Interviewer: The target is small ribosomal subunit protein bS6 from an unclassified Hydrogenobaculum: MSSKHYRAQRMYESVVVFKPTLTEDEYNTKLNEVKDFIAKKGGNIVHEEDWGTKNLAYKISGFGHGRYHFFKIFSTNPQLPNDLDFYYKINEDVIRWLNILSKETNEEKVSQ

The starting design is a 67-residue minibinder: GEEEREVRELEEAFYRLVRMRASKEVLKREVDRLRNRAKEIRDKYGGKDRRLREAMQKIELYRDILQ

Predicted starting complex, target first:
């Protein structure tokens, strides 16, 4: 029996940090690729924030700062954070990330 | 080694924190506690361990999310 009939929608949060050497056009292209991947894996982006360029706590791959972006994602796919972890891990333009299950209550106002 | 063990313990504490069900106020306090512990490990061993640096970055990202 497929469990898809009973999967609850959950909120996930994803922060991704890109190399600061990307041009604005390259950054937007890479960001759109991430959004396409999220959609392909059953994620619905309900909120996003561009945190801009921020310093890193330590240098990563020779970079002391990066371009930060934040997503709030509704999904019934419980593997979404693992899927994003893998996608970011193999993406050469991503230097840091964190994907988690959000602690926010799932108020009906953000459910789609 | 001693450093590797302390870093592994820090990593495990972070994963437990991310899964913890608690108020945002409690989570903010706990992430700050881990942040301070990571700095203690850094100061003790010089801060060159790659796993420590990765853990510290993840702790900072989670702190940013909790804001």
């Amino acid at each position: 029996m497929s469990s898809k009939h009973y999967r609850a929608q959950r909120m996930y949060e994803s922060v991704v940090v890109f190399k600061p050497t990307l041009t604005e056009d390259e950054y937007n292209t890479k960001l759109n690729e991430v959004k396409d991947f999220i959609a392909k894996k059953g994620g619905n982006i309900v909120h996003e924030e561009d945190w801009g360029t921020k310093n890193l706590a330590y240098k990563i791959s020779g970079f002391g700062h990066g371009r930060y972006h934040f997503f709030k994602i509704f999904s019934t796919n419980p593997q979404l954070p693992n899927d994003l972890d893998f996608y970011y891990k193999i993406n050469e333009d991503v230097i840091r990330w964190l994907n988690i299950l959000s602690k926010e209550t799932n108020e009906e106002k953000v459910s789609q | 080694g001693e450093e590797e063990r302390e870093v592994r313990e820090l990593e495990e504490a972070f994963y437990r924190l991310v899964r913890m069900r608690a108020s945002k106020e409690v989570l903010k306090r706990e992430v700050d506690r881990l942040r301070n512990r990571a700095k203690e490990i850094r100061d003790k061993y010089g801060g060159k361990d790659r796993r420590l640096r990765e853990a510290m970055q993840k702790i900072e990202l989670y702190r940013d999310i909790l804001q």

How does it sit?

Designer: Its third helix lies across the target's sheet, with binder L61 and I65 against a patch including target V15, Y68, F70 and L98. From the first helix, F14 and V18 meet target L98 and I100. All structures and outcomes here come from prediction rather than measurement.

Interviewer: The first round tries R21D/D64M. What happens?

Designer: Computed binding goes up, making this the reference, our best design so far. Binder M64 keeps aspartate's contact with target W51 and adds Y68, plausibly because methionine suits aromatic neighbors better than a charge does. Loop position 21 has no steady contact either way.

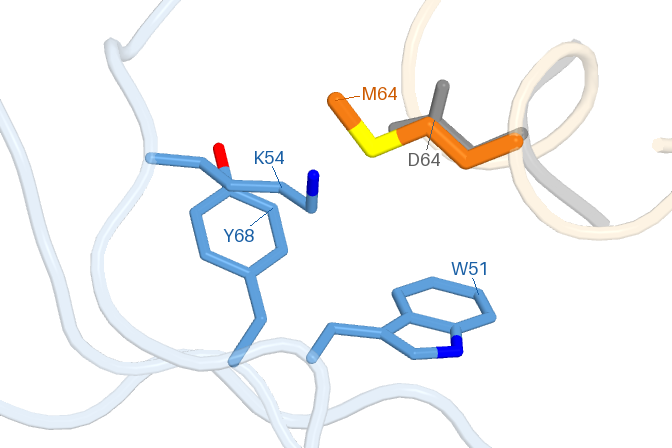
D64M beside target W51, K54 and Y68, with the old side chain gray, the new one orange and target residues blue. Dashes in these pictures mark polar contacts in a single prediction; the discussion ignores those that don't recur across predictions.

Interviewer: What about V18T/Q57G?

Designer: Computed binding holds level, so the reference stays. Binder T18 still meets target I100, while G57 gives up glutamine's hydrogen bond to the target A57 backbone. New packing by binder L61 and M64 may compensate.

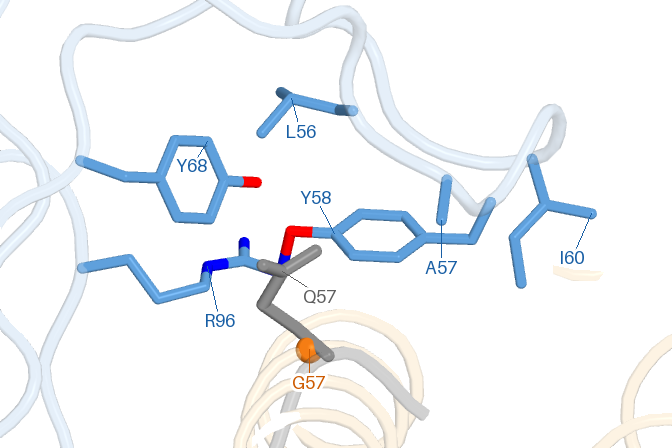
Q57G near target A57, Y58 and R96.

Interviewer: And M20Q/K24V/I65M?

Designer: It underperforms badly in silico. Binder positions 20 and 24 keep their contacts, while M65 extends beyond target V15, F70 and I100 to E13, S14 and L98. Compact isoleucine may fit better, but the contacts don't explain the drop.

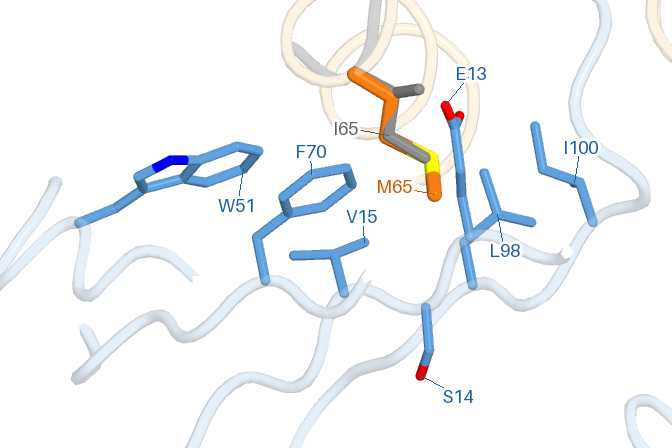
I65M among target E13, V15, F70, L98 and I100.

Interviewer: How does R53F/Y62A fare?

Designer: Predicted affinity is about unchanged, and the reference stands. Binder F53 still leans on target Y58, but A62 only grazes L98 and I100, where tyrosine rested. The binder shifts, losing contacts with target K103 while its V18 bonds to target L101 and its R19 reaches P81 and N82.

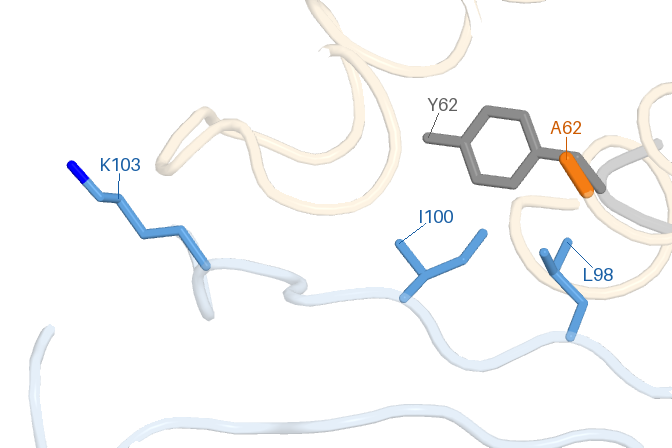
Y62A near target L98, I100 and K103.

Interviewer: What does Y62T/I65N do?

Designer: Computed binding goes down sharply, and no reliable placement emerges. Both original side chains covered the target's hydrophobic patch, including I100, so smaller polar replacements probably suit it poorly.

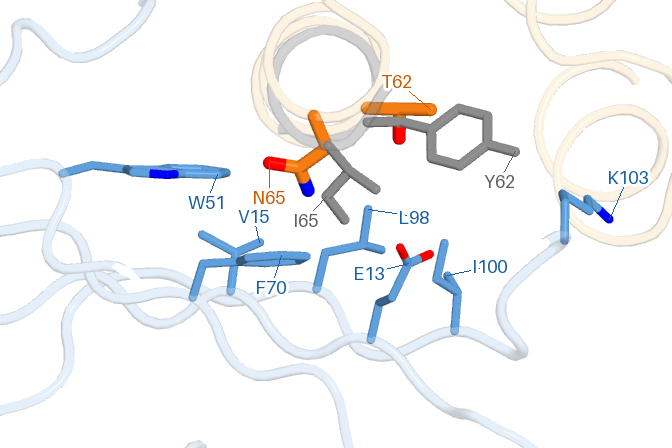
Y62T/I65N laid onto the earlier pose, near target V15, F70, L98 and I100.

Interviewer: And Q57Y/Y62V/I65K?

Designer: That is expected to reduce affinity greatly, with the binding arrangement left uncertain. Lysine could bury a charge against target V15 and F70, and tyrosine could crowd the area around target A57, but neither is tested alone.

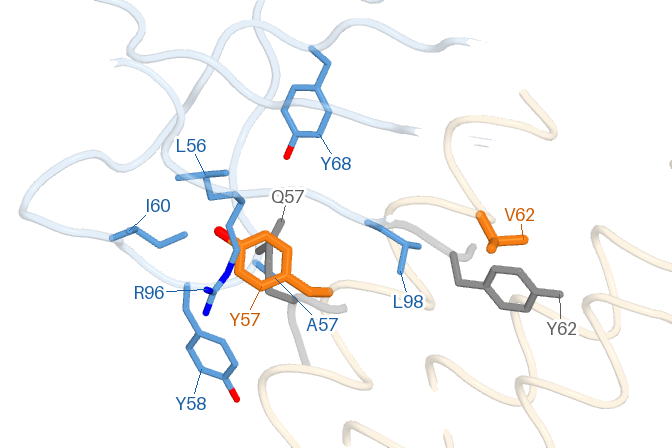
Q57Y/Y62V near target A57, Y58, R96 and L98.

Interviewer: What comes of R53K/E54H?

Designer: It underperforms in silico. Both binder positions lose backbone hydrogen bonds to target Y58, although K53 still lies against it. Binder H54 merely brushes target R96, so the third helix may be less well anchored.

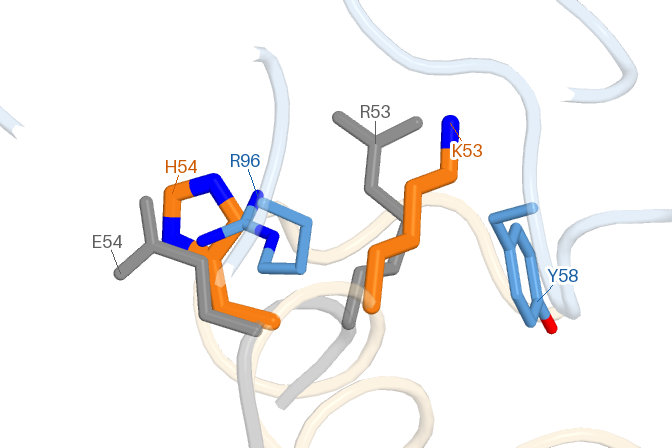
R53K/E54H beside target Y58 and R96.

Interviewer: Next is E54D/M64T.

Designer: Computed binding goes down. Binder D54 trades the bond to target Y58 for a salt bridge with R96. Binder T64 retains target W51 but loses Y68, consistent with that site preferring methionine's reach.

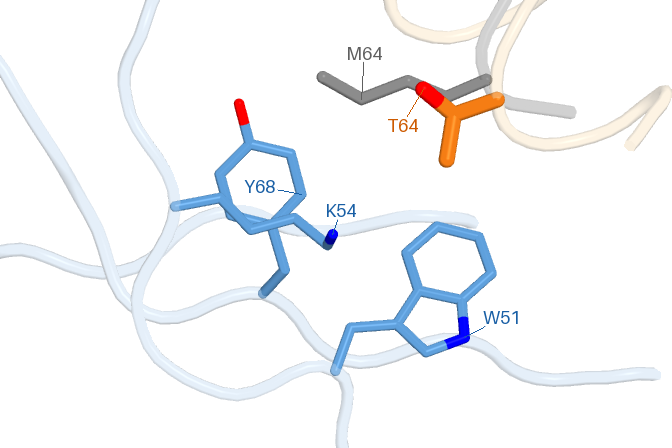
M64T beside target W51, K54 and Y68.

Interviewer: How about E54I/Q57M?

Designer: It underperforms heavily in silico and finds no dependable pose. The original binder residues bonded to target Y58 and A57. Hydrophobic replacements may disturb the fit along that loop, though without a structure this is conjecture.

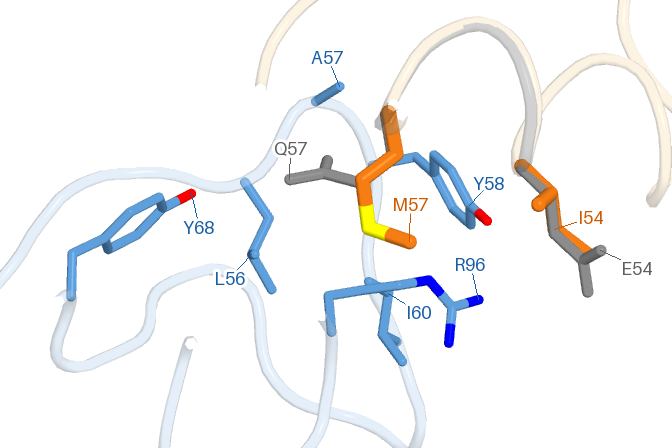
E54I/Q57M laid onto the earlier pose, near target A57, Y58 and R96.

Interviewer: What happens with M20K/Q57G/Y62A?

Designer: This is expected to enhance affinity and becomes the reference. The substituted positions lose their bonds or packing and only skim the target. However, the binder shifts: its V18 forms a backbone-to-backbone hydrogen bond with target L101, and its R19 engages P81 and N82. The earlier shift also involved Y62A, suggesting that removing the ring allows this seating, though neither Y62A nor Q57G brought a gain in its earlier pairing.

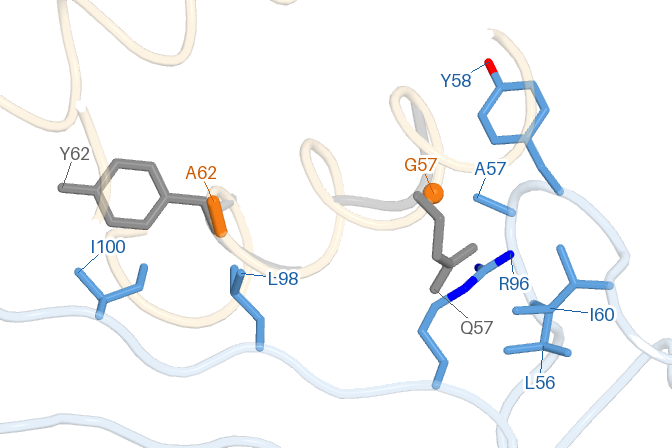
Q57G/Y62A near target A57, Y58, R96, L98 and I100.

Interviewer: From there, F14Y/R19F/G57L?

Designer: Computed binding goes far down, with no trustworthy pose. Phenylalanine cannot reproduce binder R19's salt bridge to target D85 or its hydrogen bonds to N82 and the N99 backbone. The hydroxyl added near target L98 or the bulk at binder 57 could also contribute.

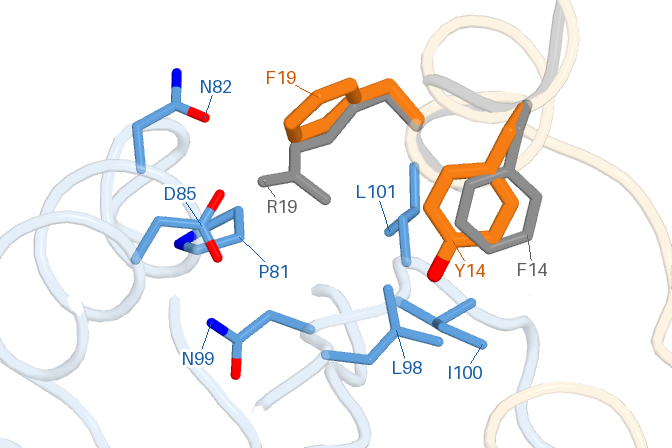
R19F/F14Y laid onto the earlier pose, near target N82, D85, L98 and N99.

Interviewer: And V18Y/K20L?

Designer: It is expected to reduce affinity substantially. Binder Y18 keeps target I100 and the L101 backbone bond and adds L98, while position 20 remains peripheral. The ring may be too bulky, but no lost contact accounts for the result.

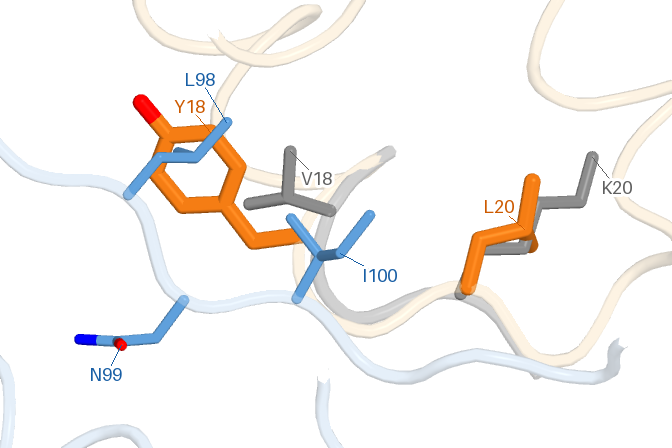
V18Y/K20L near target L98, N99 and I100.

Interviewer: What about D21E/E60G?

Designer: It performs about equally in silico and is not kept. The longer binder E21 moves its salt bridge from target K103 to R10 and rests against L101 and K103. Binder G60 loses contact with target A57, so the changes may offset each other.

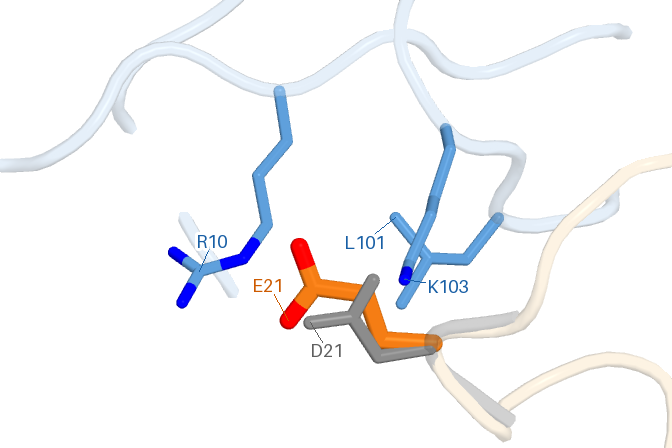
D21E near target R10, L101 and K103.

Interviewer: How does V18T/K24R do?

Designer: It outperforms the reference in silico and replaces it. Binder T18 preserves valine's contacts. In the second helix, R24 keeps the salt bridge to target E13, sheds lysine's proximity to positively charged K72, bonds to the K103 backbone and lies against K103 and T105. Binder Y15 also gains a hydrogen bond to target N82. Arginine's broad hydrogen-bonding tip is a plausible cause, though not isolated.

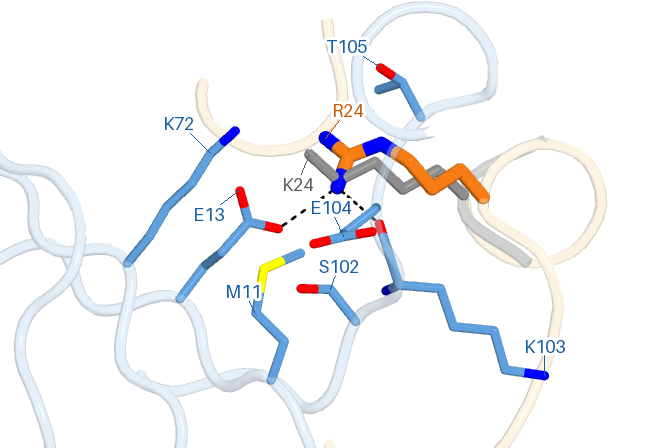
K24R among target E13, K72, K103 and T105.

Interviewer: Then R24L/R53W/E60D?

Designer: Computed binding goes down. Binder L24 cannot make arginine's salt bridge or hydrogen bond, and the shorter D60 loses target A57 and Y58. Binder W53 exchanges a bond to the target K59 backbone for contacts with Y58, which apparently does not compensate.

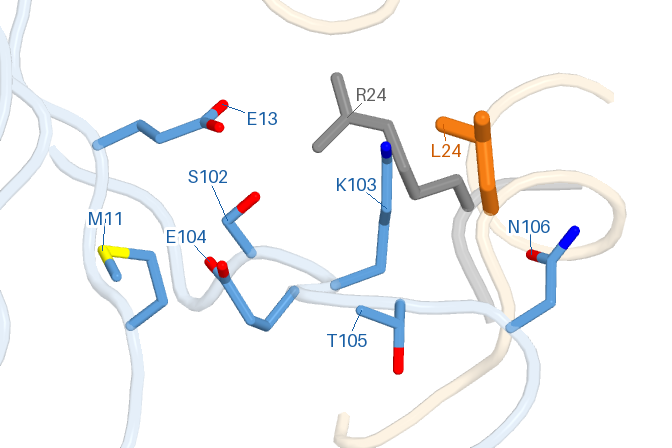
R24L near target E13, K103, T105 and N106.

Interviewer: And Y15Q/K20R/L27M?

Designer: No real change in affinity is expected, so the reference remains. Binder Q15 loses the bond to target N82, while positions 20 and 27 still only graze target L101. Binder R24 loses its bond to target K103, perhaps offset by binder L66 meeting target I100.

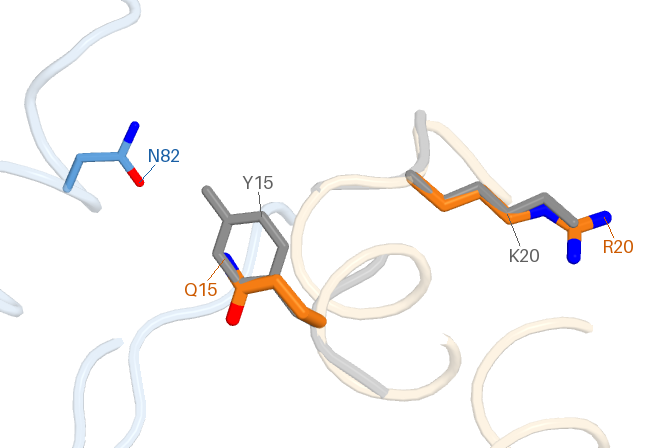
Y15Q/K20R with target N82.

Interviewer: What does R50K/E54D give?

Designer: Computed binding stays about level, and the reference is retained. Binder position 50 has no steady contact either way. Binder D54 picks up target I60, while hydrogen bonds to the target K103 and W97 backbones disappear, perhaps balancing that gain.

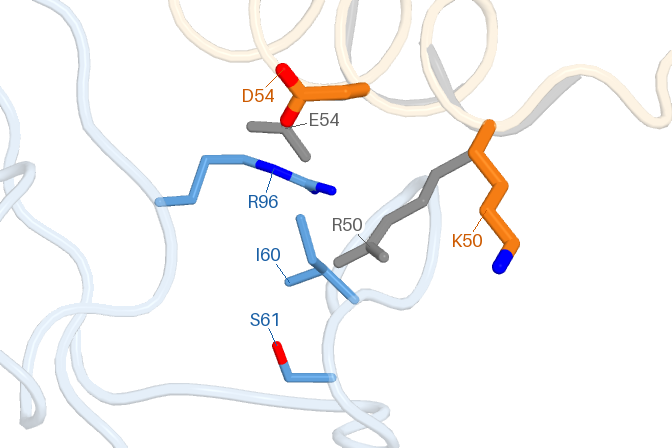
R50K/E54D near target I60, S61 and R96.

Interviewer: Which design comes out best overall?

Designer: The one carrying V18T/M20K/R21D/K24R/Q57G/Y62A/D64M, which far outperforms the start in silico and has a confidently predicted interface: GEEEREVRELEEAFYRLTRKDASREVLKREVDRLRNRAKEIRDKYGGKDRRLREAMGKIELARMILQ

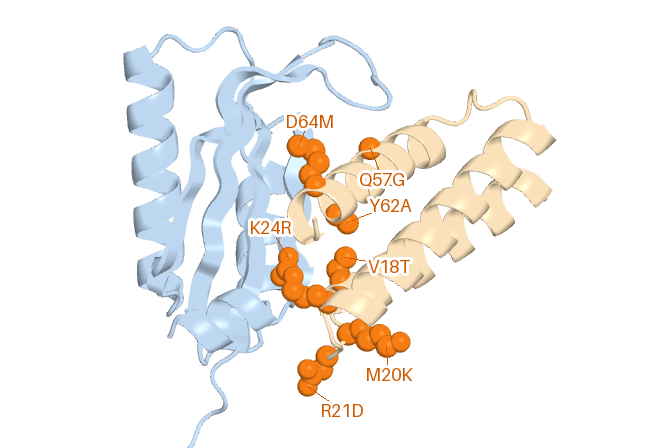
The final complex, with the target pale blue, the binder pale orange and side chains differing from the start as orange spheres.

Interviewer: So what does this target want from a binder?

Designer: The predictions favor a hydrophobic center: binder F14 on target L98, L61 on V15, Y68 and L98, M64 on W51 and Y68, and I65 on V15, F70 and I100. Small residues at binder 57 and 62 accompany the preferred seating, where a compact valine or threonine at 18 meets target I100 and bonds through its backbone to L101.

Around that center, they favor complementary charges: binder R19 toward target D85, R24 toward E13, and an acid at 21 toward K103 or R10. They argue against polar or charged residues at binder 65, bulk at 18 or 57, a short side chain at 64, and hydrophobic replacements for R19 or R24, although each warning comes from substitutions made in combination.